The binder covers a surface of an ASCH domain-containing protein, from a marine sediment metagenome, where strands are bordered by helices and loops and where nonpolar side chains lie among charged ones. No binding measurements enter this account; every structure and outcome is a computed prediction.

Target sequence: MTIPNALEQIRFTTRVLGHAAAYRLEKHQVTQTVRSERNSITESILNERVSAGDRLEIVLDSVLVGHAELVSMYAVTWEALGIDDALRGGFDSLDDLESALKRAGYHLKPLNQYELFRIQFTWLEAPAIVI

Starting sequence of the 90-residue minibinder: SPFDLPYDSYFELNLEDAKIYFKMRKLALRIARYYLERGIKISLEEFLSKIHKELEKLGVTDKKLLALVYHKAKLIYKAFEEAMKYEKSR

Modelled complex:
């Protein structure tokens, strides 16, 4: 018996993203998320259950918003995050990105002992038309 | 000390180097657990020497990756020391 494999997911919530970034995610304008080493998608990539080019489901508040292809992942320290990370994540500023990380429960410097992971993806379809 | 490489908080590892880091963190935790479970003391230098041997085996020469691995190993060692104090106070 072959059990169909569910696609790996990158899960988002409006509570963490905030309304502006959540809207941009729904519009397929978000191309990166920053996660900890303990996040399930990070573990899947590190353990080669997901590789570059693989299809992913993108989920917002438990609702599928589209499919994406994994592009790359980098391990970074908190200080390596910059404005480009914020923009790729759908945020207007680095401060907004950092606030979202705090809402997700990530701890800030100088005692931050976790590496962060830039998980970069590209969308496989256009967003649904919102009327 | 060969383990006192400068740690740069502005740091980025590509995926292949991130896999090495993750492997080395797991190894450091496994070593610390081994000594904790047996109540055996180990110095920080000896602990880092074991980490160094595996990095050499993997052929790691990038100073930024080495610094990051040693930094994380030192944090794991500090946690091990605290755990040993708790076990002795039991």
């Amino acid at each position: 018996m072959t059990i169909p494999n569910a696609l790996e997911q990158i899960r988002f919530t409006t509570r963490v993203l905030g309304h502006a970034a959540a809207y941009r995610l729904e519009k397929h304008q978000v191309t990166q998320t920053v996660r900890s080493e303990r996040n399930s998608i990070t573990e899947s990539i590190l353990n080669e259950r997901v590789s570059a080019g693989d299809r992913l489901e993108i989920v917002l508040d438990s609702v599928l918003v589209g499919h994406a292809e994994l592009v790359s992942m980098y391990a970074v320290t908190w200080e390596a995050l910059g404005i480009d990370d914020a923009l790729r994540g759908g945020f207007d500023s680095l401060d907004d990105l950092e606030s979202a990380l705090k809402r997700a429960g990530y701890h800030l410097k100088p005692l931050n002992q976790y590496e962060l992971f830039r998980i970069q993806f590209t969308w496989l379809e256009a967003p649904a038309i919102v009327i | 000390s060969p383990f006192d490489l400068p740690y740069d908080s502005y740091f980025e590892l590509n995926l292949e180097d991130a896999k090495i880091y993750f492997k080395m963190r797991k190894l450091a935790l496994r070593i610390a657990r081994y000594y904790l479970e047996r109540g055996i003391k180990i110095s920080l230098e000896e602990f880092l020497s074991k980490i160094h041997k595996e990095l050499e085996k993997l052929g790691v020469t990038d100073k930024k990756l080495l610094a990051l691995v040693y930094h994380k190993a030192k944090l794991i060692y500090k946690a091990f020391e605290e755990a040993m104090k708790y076990e002795k106070s039991r």

At the start, the binder's loop from S9 to N14 lies along target residues Y74 to A80, held by backbone hydrogen bonds to target A75 and T77. Binder helix 1 follows, meeting target I45 and L46 and forming salt bridges with target E37 and E48. Each mutant is made from the best design so far and compared with it. All replacements are in the binder, and target residues are marked as such.

## Mutant 1: K19F

K19, in helix 1, rests against target E48 and forms a salt bridge with it. The K19F mutant shows far poorer predicted binding. No reliable placement on the target emerges, so the new contacts are unknown. Phenylalanine cannot pair with the acid, and its rigid ring may also fit badly here.

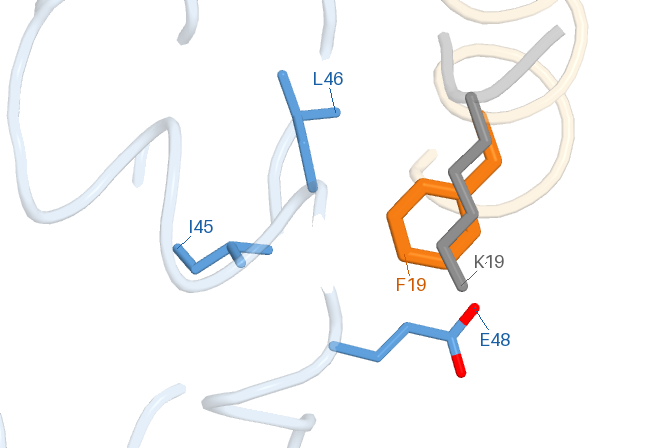
K19F beside target I45, L46 and E48, with the old side chain in gray, the new one in orange and target residues in blue. Throughout, dashed lines are the polar contacts of just the one model drawn; the description keeps to bonds found in a majority of the models.

## Mutant 2: E12V

Loop residue E12 lies against target Y74 and V76 and pairs with target R118. Set against the best design so far, E12V is predicted to bind about the same, and it is not kept. Valine retains the packing but loses the salt bridge, while binder F11 gains contact with target E115. The bridge may contribute little, or its loss may be offset.

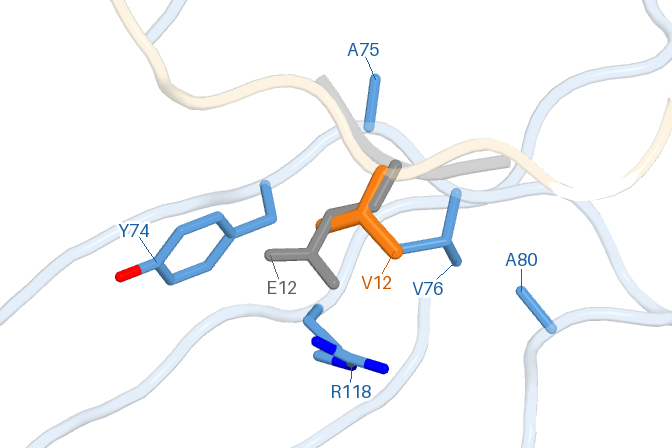
E12V with target Y74, V76 and R118.

## Mutant 3: L13S

L13, in the loop, meets target A75 through both its side chain and a hydrogen bond between backbones. L13S is predicted to render the binder far less potent at binding the target. The mutant's position in the complex is uncertain. Serine could make the same backbone bond, so the likely loss is the nonpolar bulk that seats the loop on the strand.

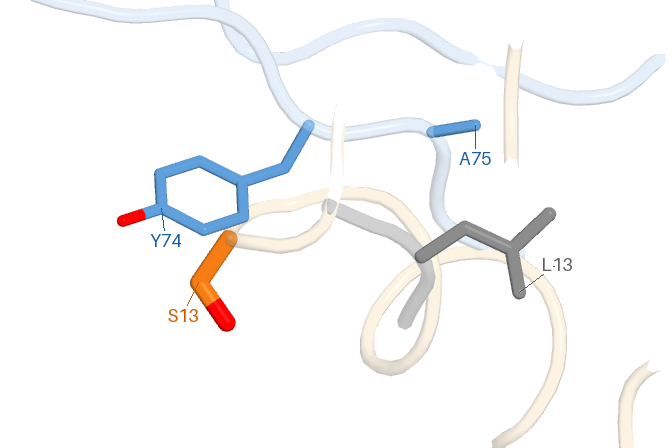
L13S, laid onto the earlier design's pose, near target Y74 and A75.

## Mutant 4: F22S/K26N

In helix 1, F22 leans on target L46, and K26 only grazes target N47. The F22S/K26N mutant shows essentially unchanged predicted binding and is not kept. S22 still reaches target L46 and adds a hydrogen bond to target E37, while N26 has no lasting partner. The ring at 22 appears dispensable, though the two replacements could mask each other.

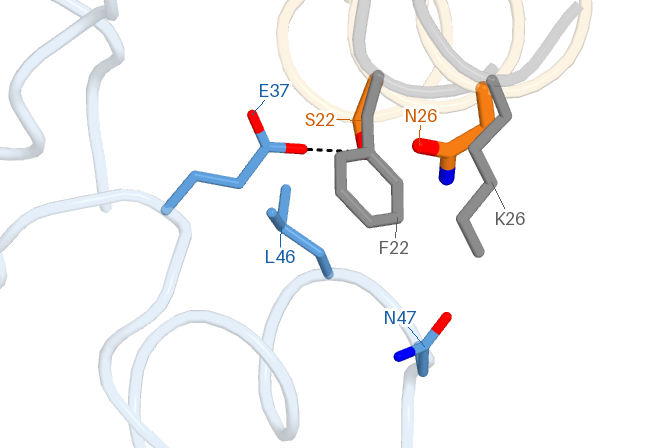
F22S/K26N with target E37, L46 and N47.

## Mutant 5: L68K

L68, in helix 3, makes no consistent contact with the target. Compared with the best design so far, L68K is expected to bind more weakly. The lysine forms a salt bridge with target E115, but binder E12 loses contact with target Y74. The new charge pair may not repay the cost of shedding water and disturbing the loop.

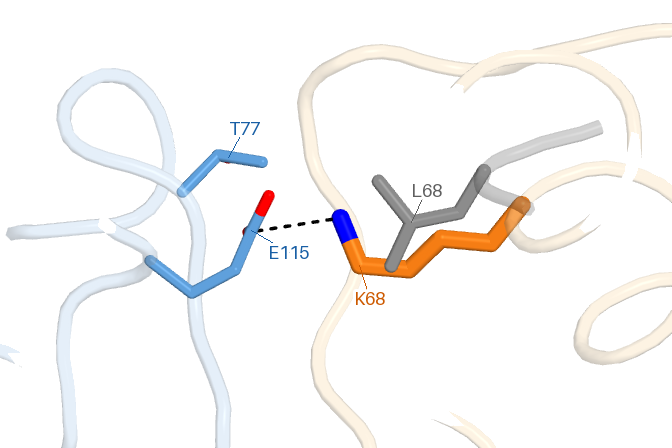
L68K near target T77 and E115.

## Mutant 6: F11V

Loop residue F11 presses on target T77 and hydrogen bonds to it through the backbone. F11V renders the binder far more potent in predicted binding, and this mutant becomes the best design so far. The V11 backbone bonds to target Y114 instead. Binder L13 and L68 also settle against that tyrosine and K19 reaches target L46, while E12 leaves target V76 and L15 leaves target M73. The smaller, branched side chain probably lets the binder close around target Y114.

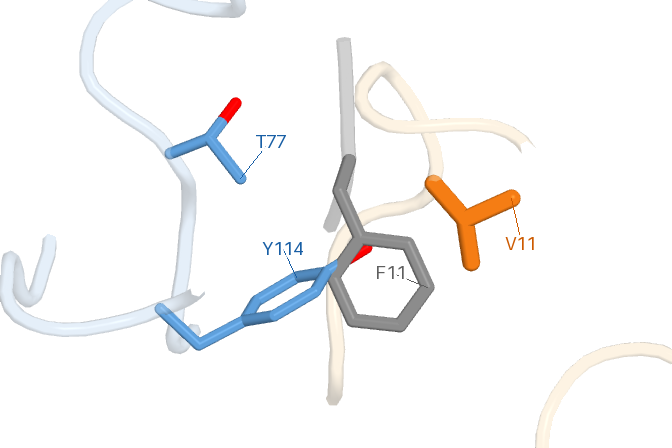
F11V with target T77 and Y114.

## Mutant 7: S9P

S9, in the loop, has a backbone hydrogen bond to target T77. The S9P mutant shows poorer computed binding. Proline keeps that bond, so the contacts do not explain the decline. Its restricted backbone may sit poorly in this version of the interface.

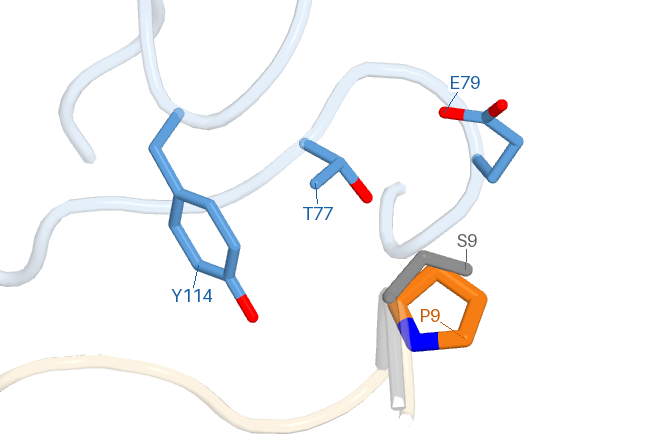
S9P beside target T77, E79 and Y114.

## Mutant 8: K72I

K72, in helix 3, just brushes target Q113. Against the best design so far, K72I is predicted to bind more weakly. Isoleucine finds no stable partner. Binder L15 regains target M73, but the loop loses S9's bond to target T77, Y10's contact with target A80 and E12's with target Y74. This peripheral lysine seems to influence how the loop sits.

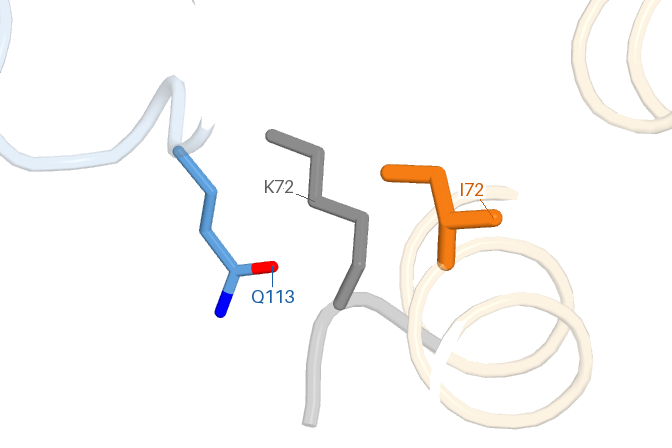
K72I next to target Q113.

## Mutant 9: L68I

With V11 in place, L68 in helix 3 lies against target Y114. L68I is predicted to make the binder more potent, and it is carried forward with F11V. Isoleucine touches the same tyrosine, while binder F22 loses contact with it. Branching closer to the backbone may fit the ring better, although the contacts alone do not show why.

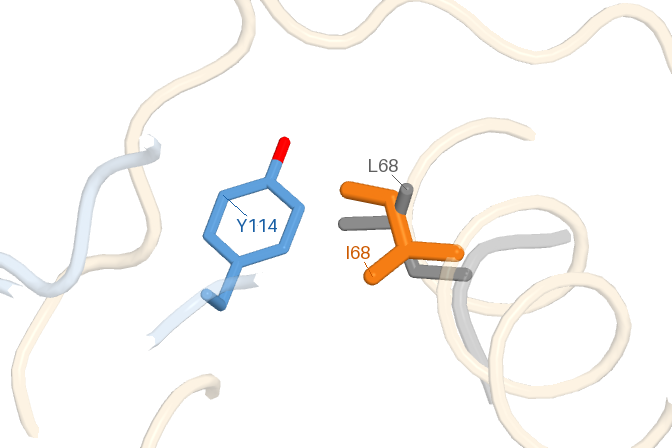
L68I beside target Y114.

## Mutant 10: Y10V/F22H

Loop residue Y10 covers target E79 and A80, and F22 in helix 1 now touches target E37 and F117. The Y10V/F22H mutant shows far poorer predicted binding. V10 keeps its partners and H22 moves to target L46. Binder L15 gains target M73, and K72 pairs with target E115. Valine may cover too little surface, or histidine may be costly to bury; neither replacement can be singled out.

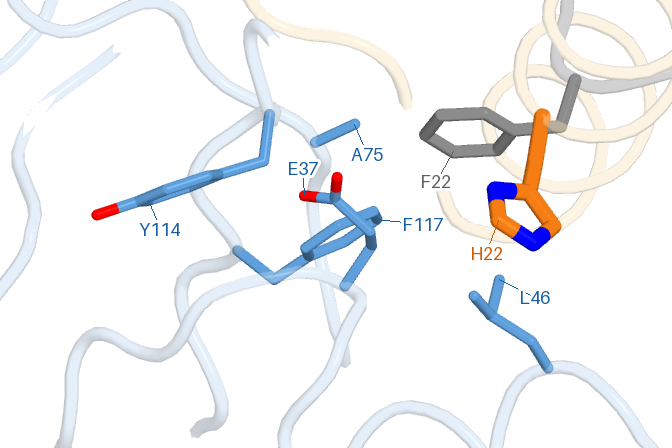
F22H among target E37, L46, Y114 and F117.

## Mutant 11: S9G

S9 now hydrogen bonds to target E79 and touches target N112, besides its backbone bond to target T77. Relative to the best design so far, S9G is expected to bind far more weakly. Glycine holds none of these contacts, and binder Y10 slips off target A80. Without a side chain here, the loop probably becomes too flexible.

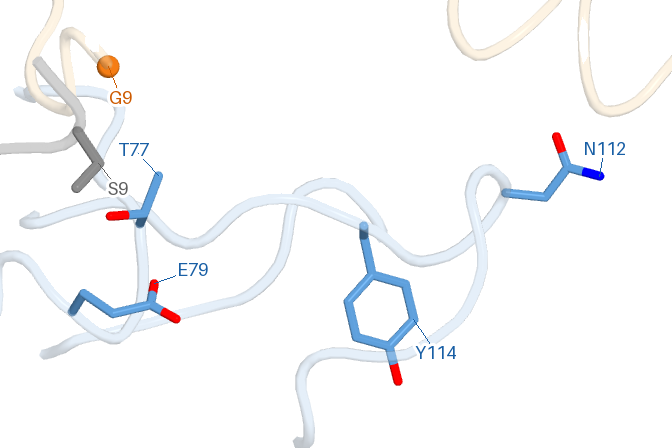
S9G with target T77, E79 and N112.

## Mutant 12: A18L

A18, in helix 1, makes only glancing contact with target A75. A18L leaves the binder far less potent in the prediction. No dependable bound arrangement is found. The alanine probably faces a tight space, where leucine would push the helix away from the target.

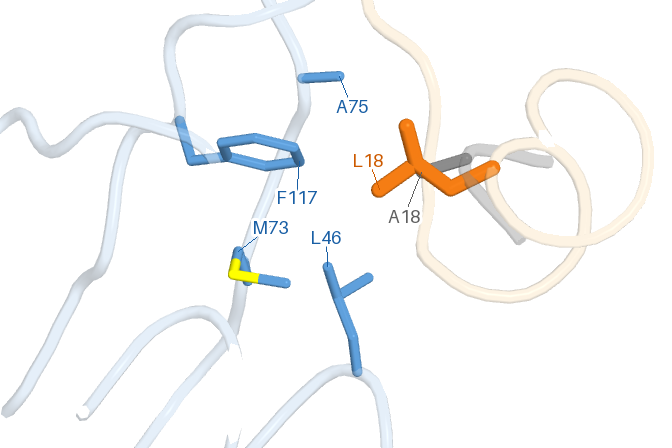
A18L among target L46, M73, A75 and F117.

## Mutant 13: F22L

F22 sits against target E37 and F117. The F22L mutant shows about the same predicted binding and is set aside. Leucine turns to target L46 and the binder shifts. V11 trades its bond to target Y114 for backbone bonds and packing with target T77, S9 loses target E79, and Y10 loses target A80. Gains and losses appear to cancel.

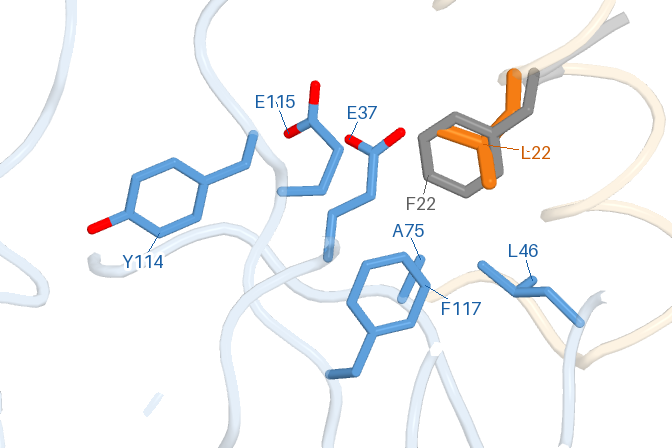
F22L with target E37, L46, Y114 and F117.

## Mutant 14: S9Y/N14F

In the loop, S9 engages target T77, E79 and N112, and N14 rests on target Y74. Compared with the best design so far, S9Y/N14F is predicted to bind far more weakly. Y9 keeps the same neighbors but lacks the hydrogen bond to target E79, and F14 touches target S72 and Y74. Binder E12 gains target V76, while L15 loses target I45. Either ring, or both, may crowd the loop.

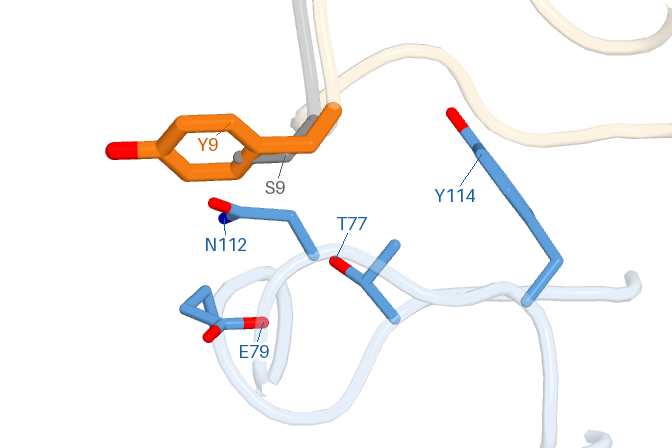
S9Y near target T77, E79 and N112.

## Mutant 15: Y7N/K19I

Loop residue Y7 lies against target N112 and Y114 and hydrogen bonds to the former's backbone, while K19 pairs with target E48. Y7N/K19I is predicted to render the binder less potent. N7 disengages, and I19 touches target E48 without a salt bridge. The loop rearranges: S9 loses its hydrogen bonds, while Y10 and V11 gain backbone bonds to target Y114 and T77, respectively. Losing either the ring or the charge could be responsible.

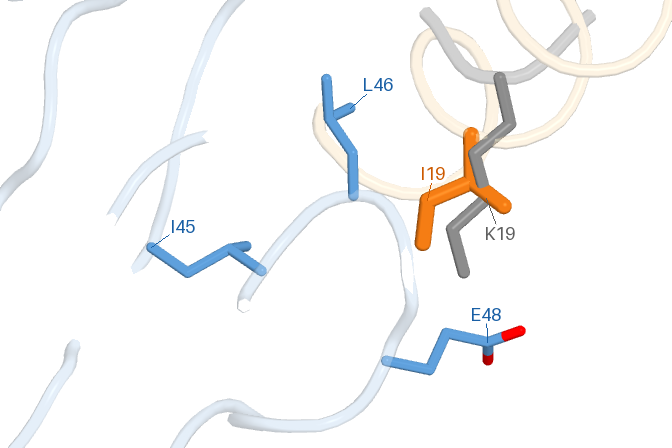
K19I with target I45, L46 and E48.

## Mutant 16: K19L

Here K19, the salt-bridge partner of target E48, is replaced alone. The K19L mutant shows poorer computed binding. Leucine contacts target L46 and E48, and binder S9 loses its bond to target E79. Every mutant with a nonpolar residue at 19 has fared worse, which suggests that packing does not substitute for the positive charge.

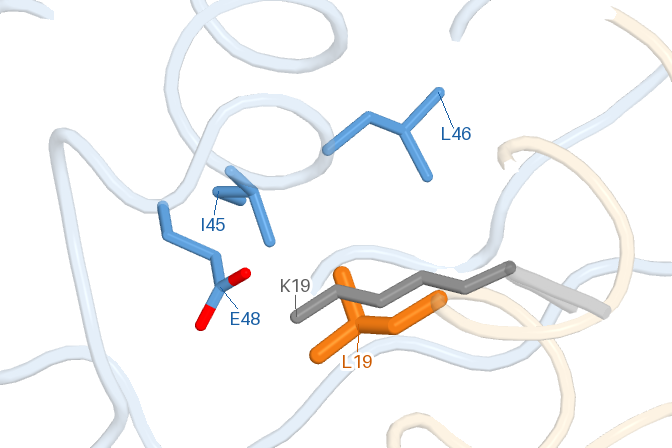
K19L beside target I45, L46 and E48.

## Mutant 17: S9P/F22L

S9 bonds to target T77 and E79 and touches target N112, while F22 meets target E37 and F117. Against the best design so far, S9P/F22L is predicted to bind more tightly, and both replacements are carried forward. P9 keeps only the backbone bond to target T77, and L22 rests on target L46.

F22L alone makes little difference, and S9P alone is unfavorable in the earlier design with L68, so the benefit seems to depend on the combination. Proline may stiffen the loop in a shape that suits the interface once leucine occupies position 22.

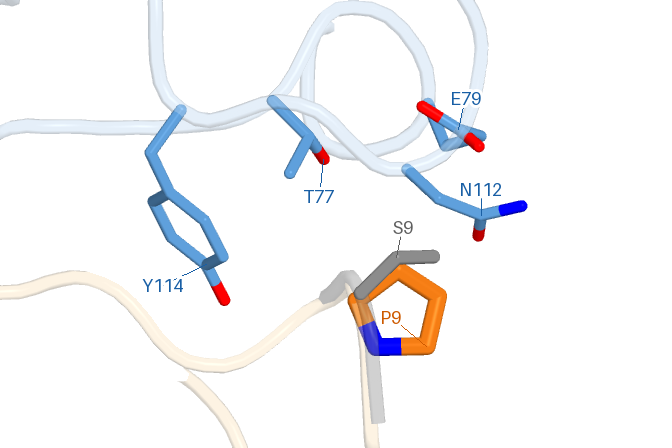
S9P with target T77, E79, N112 and Y114.

## Mutant 18: L15V

L15, at the start of helix 1, contacts target I45. L15V makes the binder neither more nor less potent in the prediction and is not kept. Valine touches target M73 instead, apparently exchanging one nonpolar contact for a comparable one.

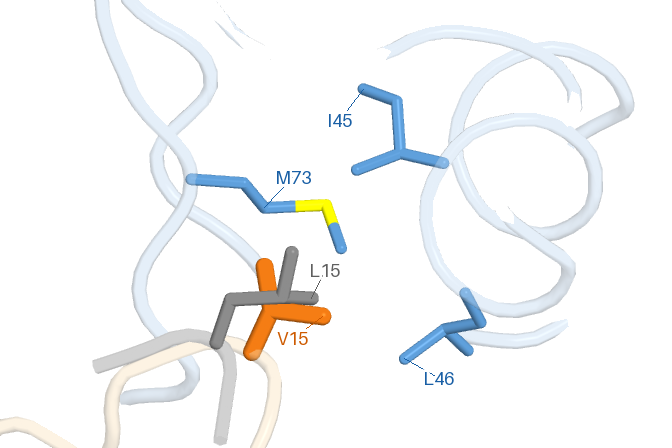
L15V among target I45, L46 and M73.

## The best design overall

The best design carries S9P/F11V/F22L/L68I. It is predicted to bind far better than the start, and its interface is modelled with confidence.

Final sequence: SPFDLPYDPYVELNLEDAKIYLKMRKLALRIARYYLERGIKISLEEFLSKIHKELEKLGVTDKKLLAIVYHKAKLIYKAFEEAMKYEKSR

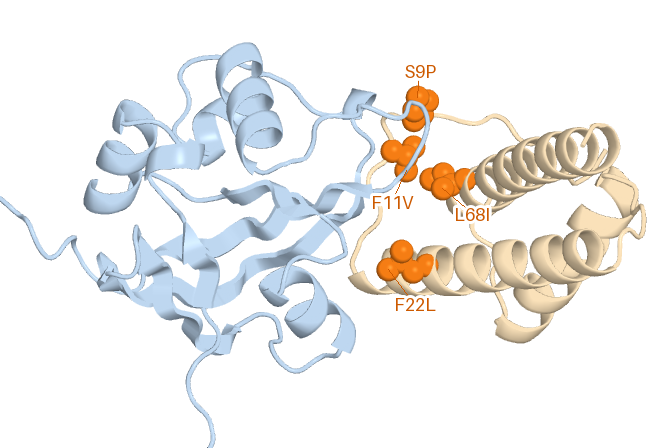
The whole final complex, with the target in pale blue, the binder in pale orange and the side chains changed by S9P/F11V/F22L/L68I as orange spheres.

## What this target wants from a binder

The predictions favor a loop anchored by backbone hydrogen bonds: P9 to target T77, D8 and V11 to target Y114, and L13 to target A75. Target Y114 is also a center of packing, surrounded by binder Y7, L13, Y21 and I68. Branched nonpolar side chains do well near it, with valine strongly preferred to phenylalanine at 11, and isoleucine preferred to leucine at 68.

Elsewhere in the binder, they favor nonpolar bulk at 13, a small residue at 18, a positive charge at 19 facing target E48, and lysine at 72 near target Q113. Position 9 suits serine, or proline in the company of L22 and I68. The tyrosines at 7 and 10 are sensible to keep, though each is replaced only in a double mutant. R25 pairs with target E37, but its contribution is untested. Positions 12 and 15 tolerate valine, and 22 needs no aromatic ring.

The predictions argue against glycine at 9, serine at 13, leucine at 18, nonpolar residues at 19, lysine at 68, isoleucine at 72, and aromatic rings at 9 and 14 together. Several unfavorable mutants gain contacts, even salt bridges, so a replacement is best judged by how the whole interface is predicted to respond.